The starting design is an 87-residue helical minibinder, rich in arginine and glutamate, that has no well-defined position on its target, an acyl carrier protein from a candidate division NC10 bacterium. Nothing here has been tested at the bench: all structures and all effects on binding come from a model.

Target: MQAMKEQYSPMADGGTSYETILKDIFARLEPHAKSGRELSESTDLNRDLNLDSLAVMELMFELEDRFNISVPMNLLPEVSTIGDLAKLVQRIEARRR

Starting design: ERERERERRERLDRFARKLLENIYFLREEIKDGDPDVDEEVKNMRTLADAFFRRTADDPELDSERRRVLRALEEAEEAAEEELRRSR

Structure prediction before any mutation:
Amino acid sequence: MQAMKEQYSPMADGGTSYETILKDIFARLEPHAKSGRELSESTDLNRDLNLDSLAVMELMFELEDRFNISVPMNLLPEVSTIGDLAKLVQRIEARRR
Amino acid sequence: ERERERERRERLDRFARKLLENIYFLREEIKDGDPDVDEEVKNMRTLADAFFRRTADDPELDSERRRVLRALEEAEEAAEEELRRSR
């Protein structure tokens, strides 16, 4: 029953997990959260947190430095929620290899 | 406060450089006839306008604003010209 302990997951190997990226983003966005509201992966960056395009890009620069990636700016309009941002960061980091 | 202002300035300079790099790459995609370039040009305009708004009262960023605006306008003209040719 022990033969299935090692899972093959090429997307997770050598890269940062979605959950780790998500937690990093939550920590950076905590000051923008309204009192009594919790951040979730469905939280909208513009509508829920009032971040404009420049603020989102500044956040992206922090993530680029944290995860050692370079994100094409033309992909940012596809990002609406915190989850979208975390997925984009993970995808770019996996591709960097 | 002076250090906080310097850090803000450095982030805006980085933003401008990244924006210019992406606009230059977009101009190459326009030359190659990439479909969706109209959407990409509009997205770059949106980001550039946010930069212009946030830096409007900072004269030390005037040359960066001009460089971004010129590059963006050239990309918009190129995309419009490609649209005319492909009718």

Each variant is built on, and compared with, the best design so far, called the reference. Mutations are always in the binder.

Applied to the starting design, L47A is predicted to disfavor binding. It trims a helix 2 leucine to a methyl group, removing nonpolar surface, but neither design docks reliably, so no contact can account for the loss. Leucine stays.

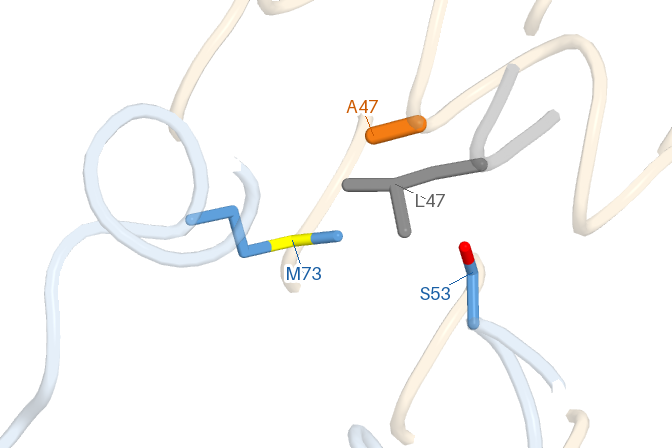
The L47A site with target S53 and M73, showing the old side chain in gray, the new one in orange and target residues in blue. Throughout, dashed lines are the polar contacts of just the one model drawn; a bond that most other predictions lack is treated as absent in the text.

Taken alone, the R54E variant is predicted to bind more tightly than the reference. The binder now settles into a defined pose, with its new glutamate, on helix 2, resting against target L54. That single nonpolar contact does not explain why reversing the charge should help. This variant becomes the reference.

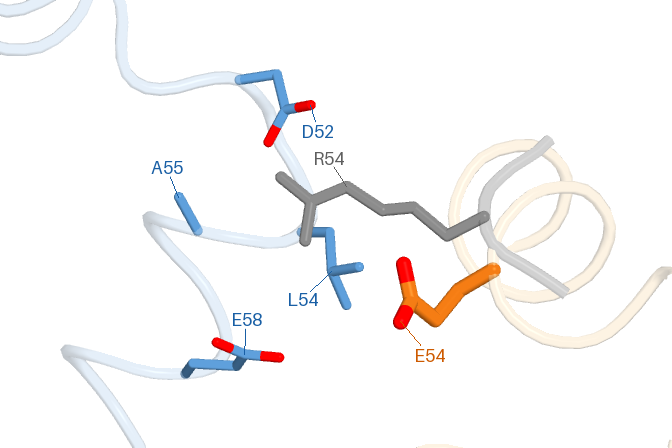
The R54E site with target D52, L54, A55 and E58.

Modeling suggests that, with R14E, F15Y, L19E and E54K together, the binder loses much of its affinity. The defined pose disappears. In the reference, helix 1 uses R14 to form salt bridges with target E64 and D65, F15 to cover target L54, M57, F61 and M73, and L19 to touch target M73. Acids at 14 and 19 plausibly bring repulsion and buried charge, respectively, though no mutation can be singled out.

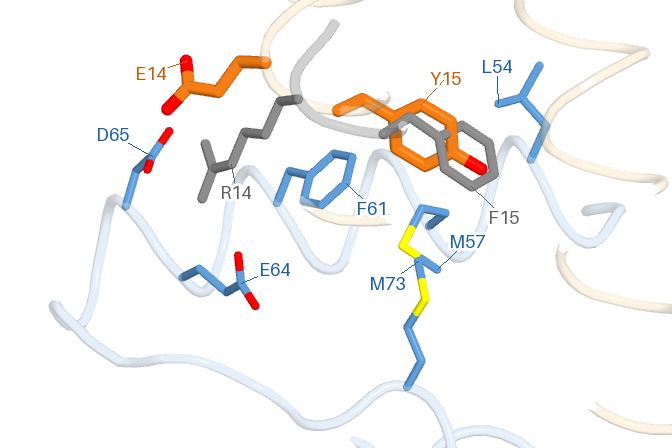
F15Y and R14E, overlaid on the reference pose, with target L54, M57, F61, E64, D65 and M73.

All told, the variant with F15L, K18L, L47Q and E54R is predicted to bind far more weakly. It too lacks a reliable pose. Binder K18 normally lies across target F61 and M73, pairs with E64, and hydrogen-bonds to S70 and the V71 backbone; leucine can make none of those polar links. Glutamine at 47 also puts a polar group where leucine met target M57 and M73. Either could contribute, as could the other two mutations.

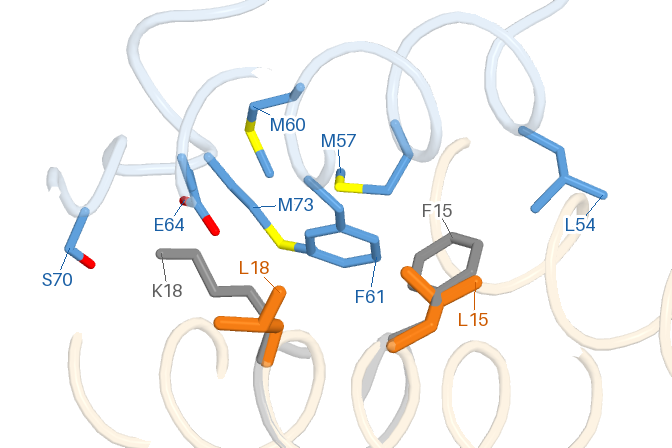
K18L and F15L, overlaid on the reference pose, with target L54, M57, M60, F61, E64, S70 and M73.

Applied to the reference, R11F is predicted to favor binding strongly. The helix 1 arginine only grazes target E58 and F61, whereas phenylalanine packs against L54, M57, E58 and F61. A flat, nonpolar ring seems well matched to this largely hydrophobic face of the target helix. On binder helix 2, E40 gains a hydrogen bond to target N74, and M44 reaches target M73. R11F is carried forward.

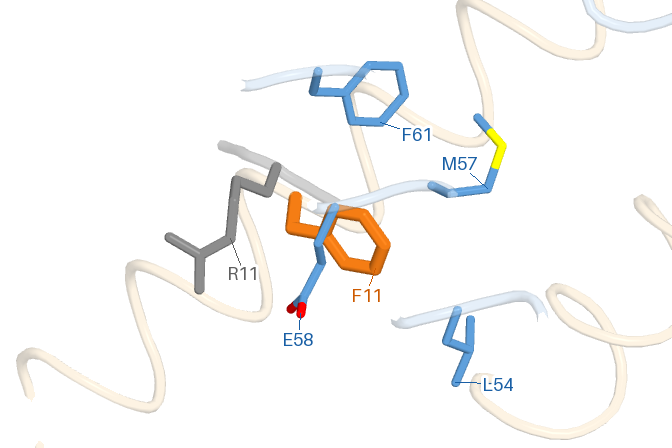
The R11F site with target L54, M57, E58 and F61.

The variant combining F11L, N22L, E40D and N43V is expected to bind far less tightly than the reference. Leucine at 11 no longer reaches target M57, and leucine at 22 gives up a hydrogen bond to the target M73 backbone. The shorter D40 lets go of target N74, V43 only brushes target P77, and binder M44 leaves target M73. The loss may be the sum of these changes.

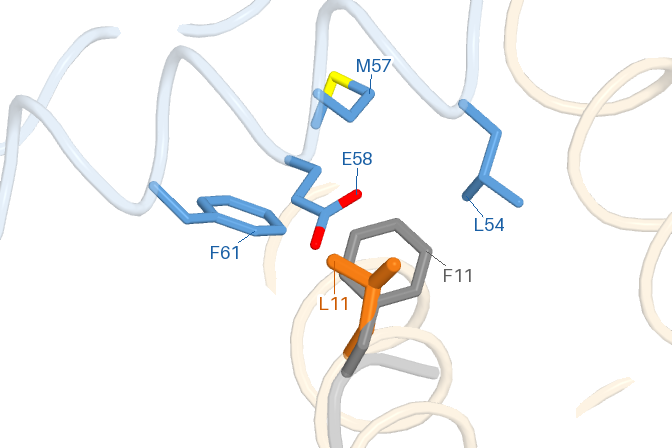
The F11L site with target L54, M57, E58 and F61.

Modeling suggests that F11D, M44L, L47A and A50L together cost the binder a great deal of affinity. Aspartate at 11 loses target L54 and M57 and puts a negative charge beside target E58. Binder F15 also parts from target L54, and E40 from target N74. New contacts, including L44 on target N74 and L50 on target S53, evidently do not compensate.

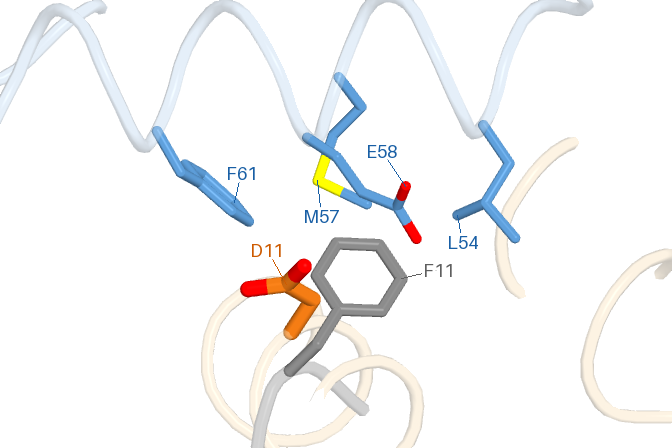
The F11D site with target L54, M57, E58 and F61.

All told, the variant with F11K, R14I, F15V and E40L binds far more weakly in the model. The pose shifts. K11 scarcely meets target E58, I14 cannot pair with target E64 or D65, V15 falls short of target M73, and L40 cannot hydrogen-bond to target N74. Binder K18 also loses its hydrogen bonds to the target loop, so both the nonpolar and polar parts of the interface are disturbed.

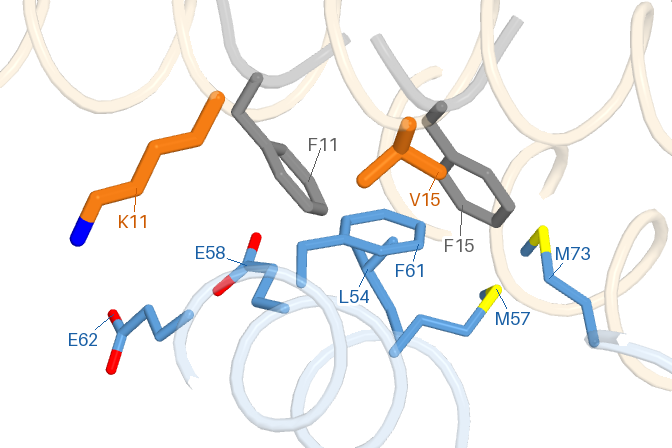
F15V and F11K with target L54, M57, E58, F61, E62 and M73.

Applied to the reference, R14K is predicted to disfavor binding strongly. Lysine keeps the positive charge, the packing on target F61 and the salt bridge to D65, but loses the bridge to E64. Arginine's longer reach and broad guanidinium group probably let it engage both acids at once, which charge alone does not achieve.

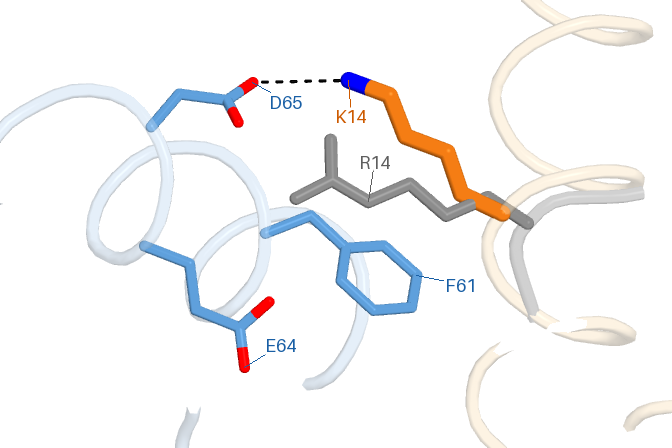
The R14K site with target F61, E64 and D65.

Taken alone, the F11Y variant is computed to bind much less tightly than the reference. The added hydroxyl comes with a hydrogen bond to the target L54 backbone, and the ring stays on E58 and F61, but packing against L54 and M57 is lost. Accommodating the polar tip may draw the ring out of its nonpolar seat.

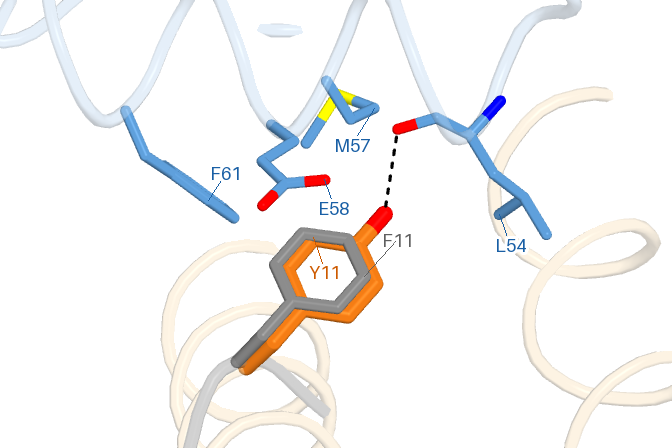
The F11Y site with target L54, M57, E58 and F61.

Modeling suggests that, upon K18W, the binder loses affinity. Tryptophan spreads over target M57, M60, F61, M73 and L76, but forfeits the salt bridge to E64 and the hydrogen bonds to S70 and V71. Binder F15 and L19 lose target M73, and E40 loses its hydrogen bond to target N74. The bulky ring appears to displace its neighbors while leaving lysine's polar partners unserved.

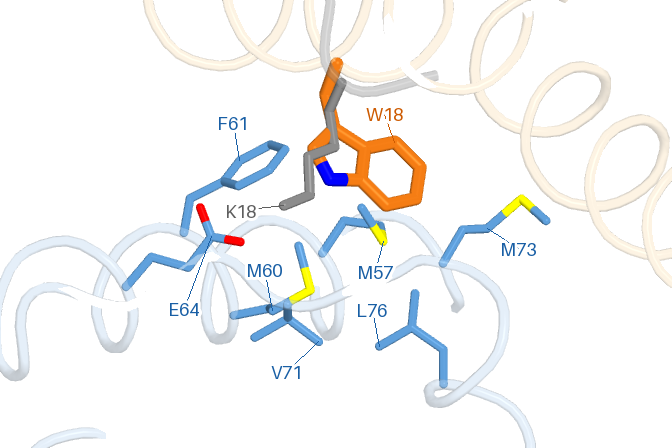
The K18W site with target M57, M60, F61, E64, V71, M73 and L76.

All told, the variant with F15L, F25T, N43T and L47F is predicted to bind more strongly. L15 retains target M57 and F61 but releases L54 and M73, while F47 extends from target M73 to S53, M57 and L76. The smaller residue on helix 1 may make room for the larger one on helix 2, although no mutation is isolated. T43 touches target P77 as asparagine did, and position 25 has no stable contact before or after. Binder M44 adds target N74, and A50 adds target L54. All four mutations enter the reference.

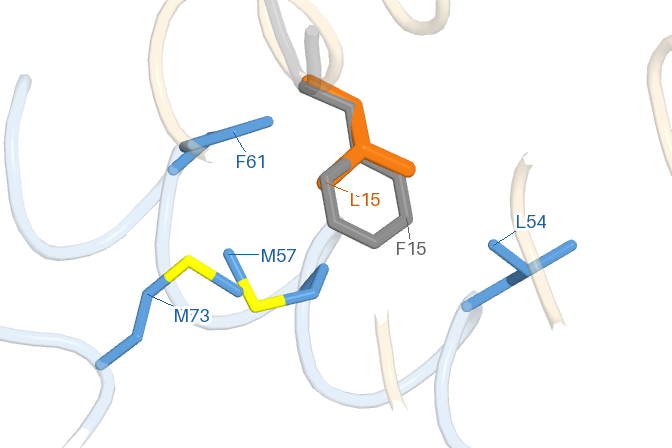
The F15L site with target L54, M57, F61 and M73.

Applied together to the reference, L15N, L19E, F47E and E54F are predicted to disfavor binding heavily. The binder no longer docks in a defined way. The first three put polar or charged groups where nonpolar side chains met target M57, F61, M73 and L76, and burying such groups is probably costly. The effect of E54F cannot be separated from theirs.

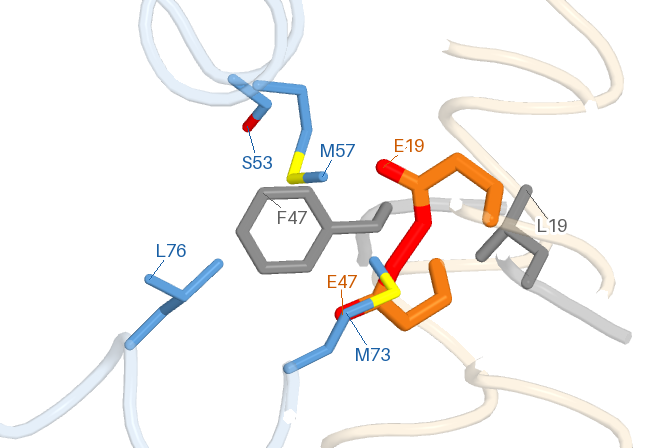
F47E and L19E, overlaid on the reference pose, with target S53, M57, M73 and L76.

Taken alone, the F11I variant is expected to bind far less tightly than the reference. Of the ring's partners, isoleucine keeps only target E58, and binder A50 slips off target L54. Hydrophobicity is apparently not enough here, since a short, branched side chain does not span the surface from target L54 to F61.

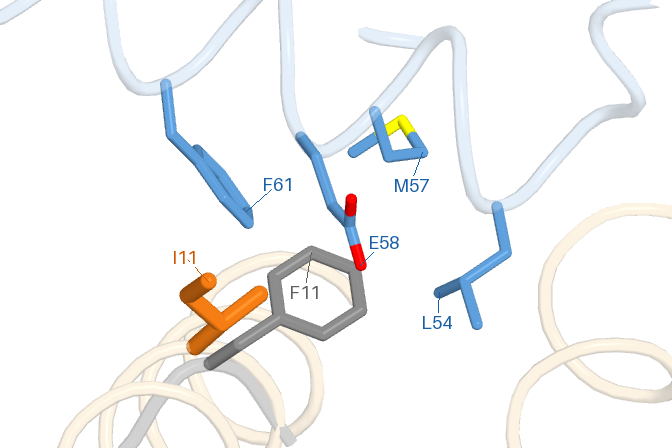
The F11I site with target L54, M57, E58 and F61.

Modeling suggests that, upon N22G, the binder retains about the same affinity. The helix 1 asparagine packs on target M73 and hydrogen-bonds to its backbone; glycine instead bonds to target N74 through its own backbone. Binder T25 replaces M44 against target N74, and F47 gains target V56. These exchanges seem to balance, and the reference keeps N22.

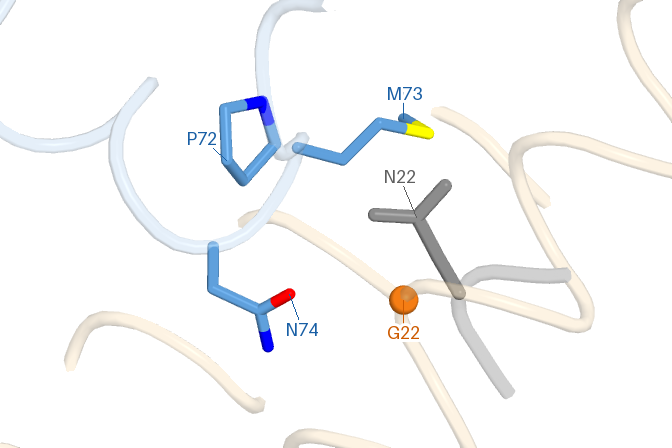
The N22G site with target P72, M73 and N74.

All told, the F47T variant is expected to bind more weakly. Threonine still touches target M57 and M73 but not S53 or L76, and binder M44 loses target N74. The cost could come from the smaller size, from placing a hydroxyl against two methionines, or from both.

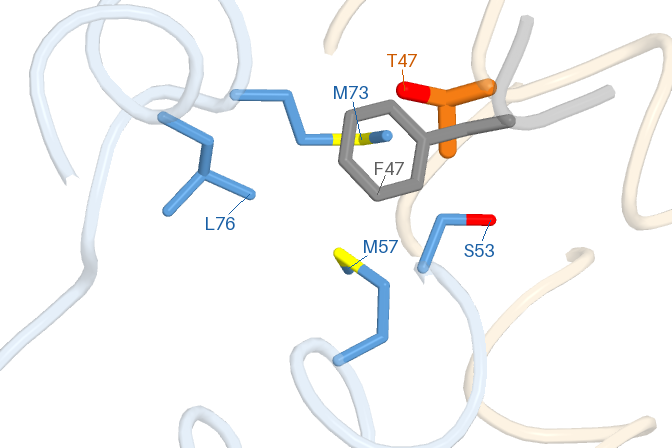
The F47T site with target S53, M57, M73 and L76.

Applied to the reference, F47V is roughly binding-neutral in the model. Valine touches only target M73; binder M44 again loses target N74, while E39 gains target P77. The contacts alone do not explain this tolerance. Because valine resembles threonine in shape but lacks the hydroxyl, nonpolar character probably matters more here than the ring's full reach. F47 is kept.

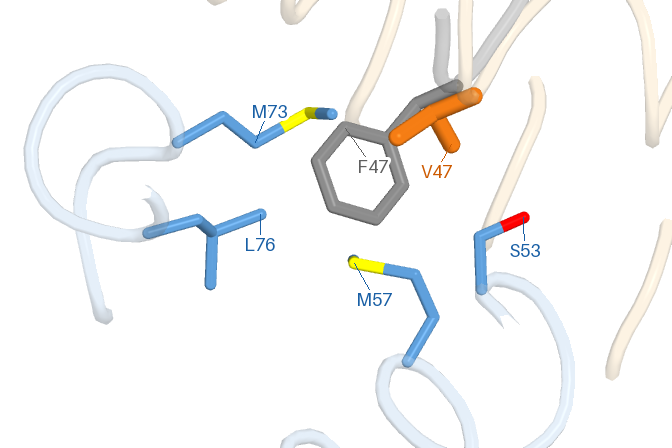
The F47V site with target S53, M57, M73 and L76.

Taken alone, the F11K variant is predicted to bind much less tightly than the reference. Lysine lies against target E58 without forming a salt bridge and gives up L54, M57 and F61. A new contact between binder K18 and target M60 does not make up for this. As with the original arginine, a flexible cation seems a poor match for the patch, despite the nearby acid.

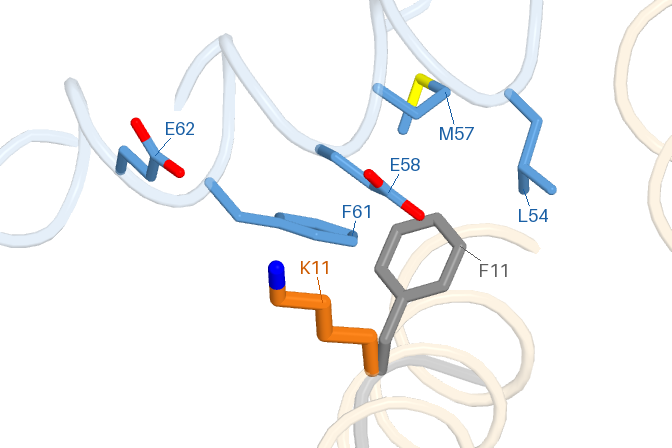
The F11K site with target L54, M57, E58, F61 and E62.

Modeling suggests that E40N leaves affinity essentially unchanged. In this reference, the glutamate simply packs against target N74, and asparagine does the same, so the negative charge appears dispensable. E40 is retained.

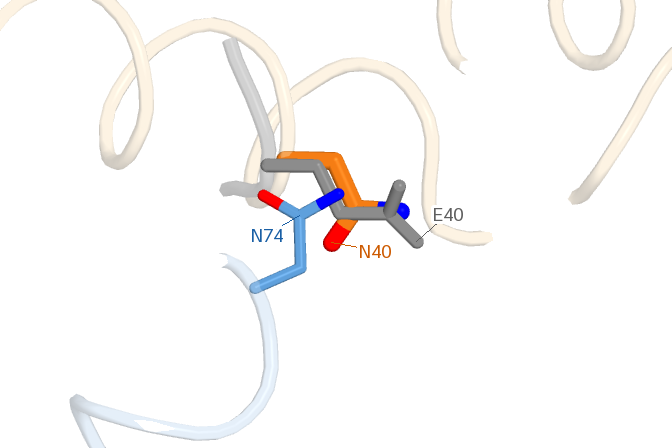
The E40N site with target N74.

The best design overall carries R11F, F15L, F25T, N43T, L47F and R54E. It has a well-defined modeled interface and is predicted to bind far better than the starting design.

Final design: ERERERERREFLDRLARKLLENIYTLREEIKDGDPDVDEEVKTMRTFADAFFRETADDPELDSERRRVLRALEEAEEAAEEELRRSR

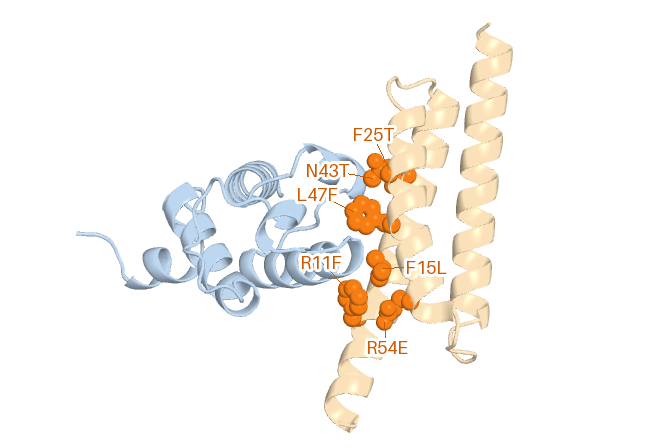
The final complex, with the target in pale blue, the binder in pale orange and side chains that differ from the start as orange spheres.

The predictions favor a binder that covers the target's nonpolar surface at L54, M57, F61 and M73 and pairs with the polar groups along its edge. On helix 1, position 11 calls for phenylalanine, with tyrosine, isoleucine, lysine and arginine all doing much worse. Position 14 favors arginine, bridging target E64 and D65, and position 18 favors lysine over tryptophan, reaching target E64, S70 and the V71 backbone. Leucines at 15 and 19 complete the nonpolar face, though neither is tested alone.

On helix 2, position 47 favors a nonpolar side chain against target M73, either phenylalanine or valine, and position 54 favors glutamate over arginine. Positions 22 and 40, near target N74, each tolerate the one substitution tried alone. The predictions argue against putting hydroxyls or charges on the nonpolar patch, shortening the side chains at 11 and 14, and trading the polar links of K18 for hydrophobic bulk.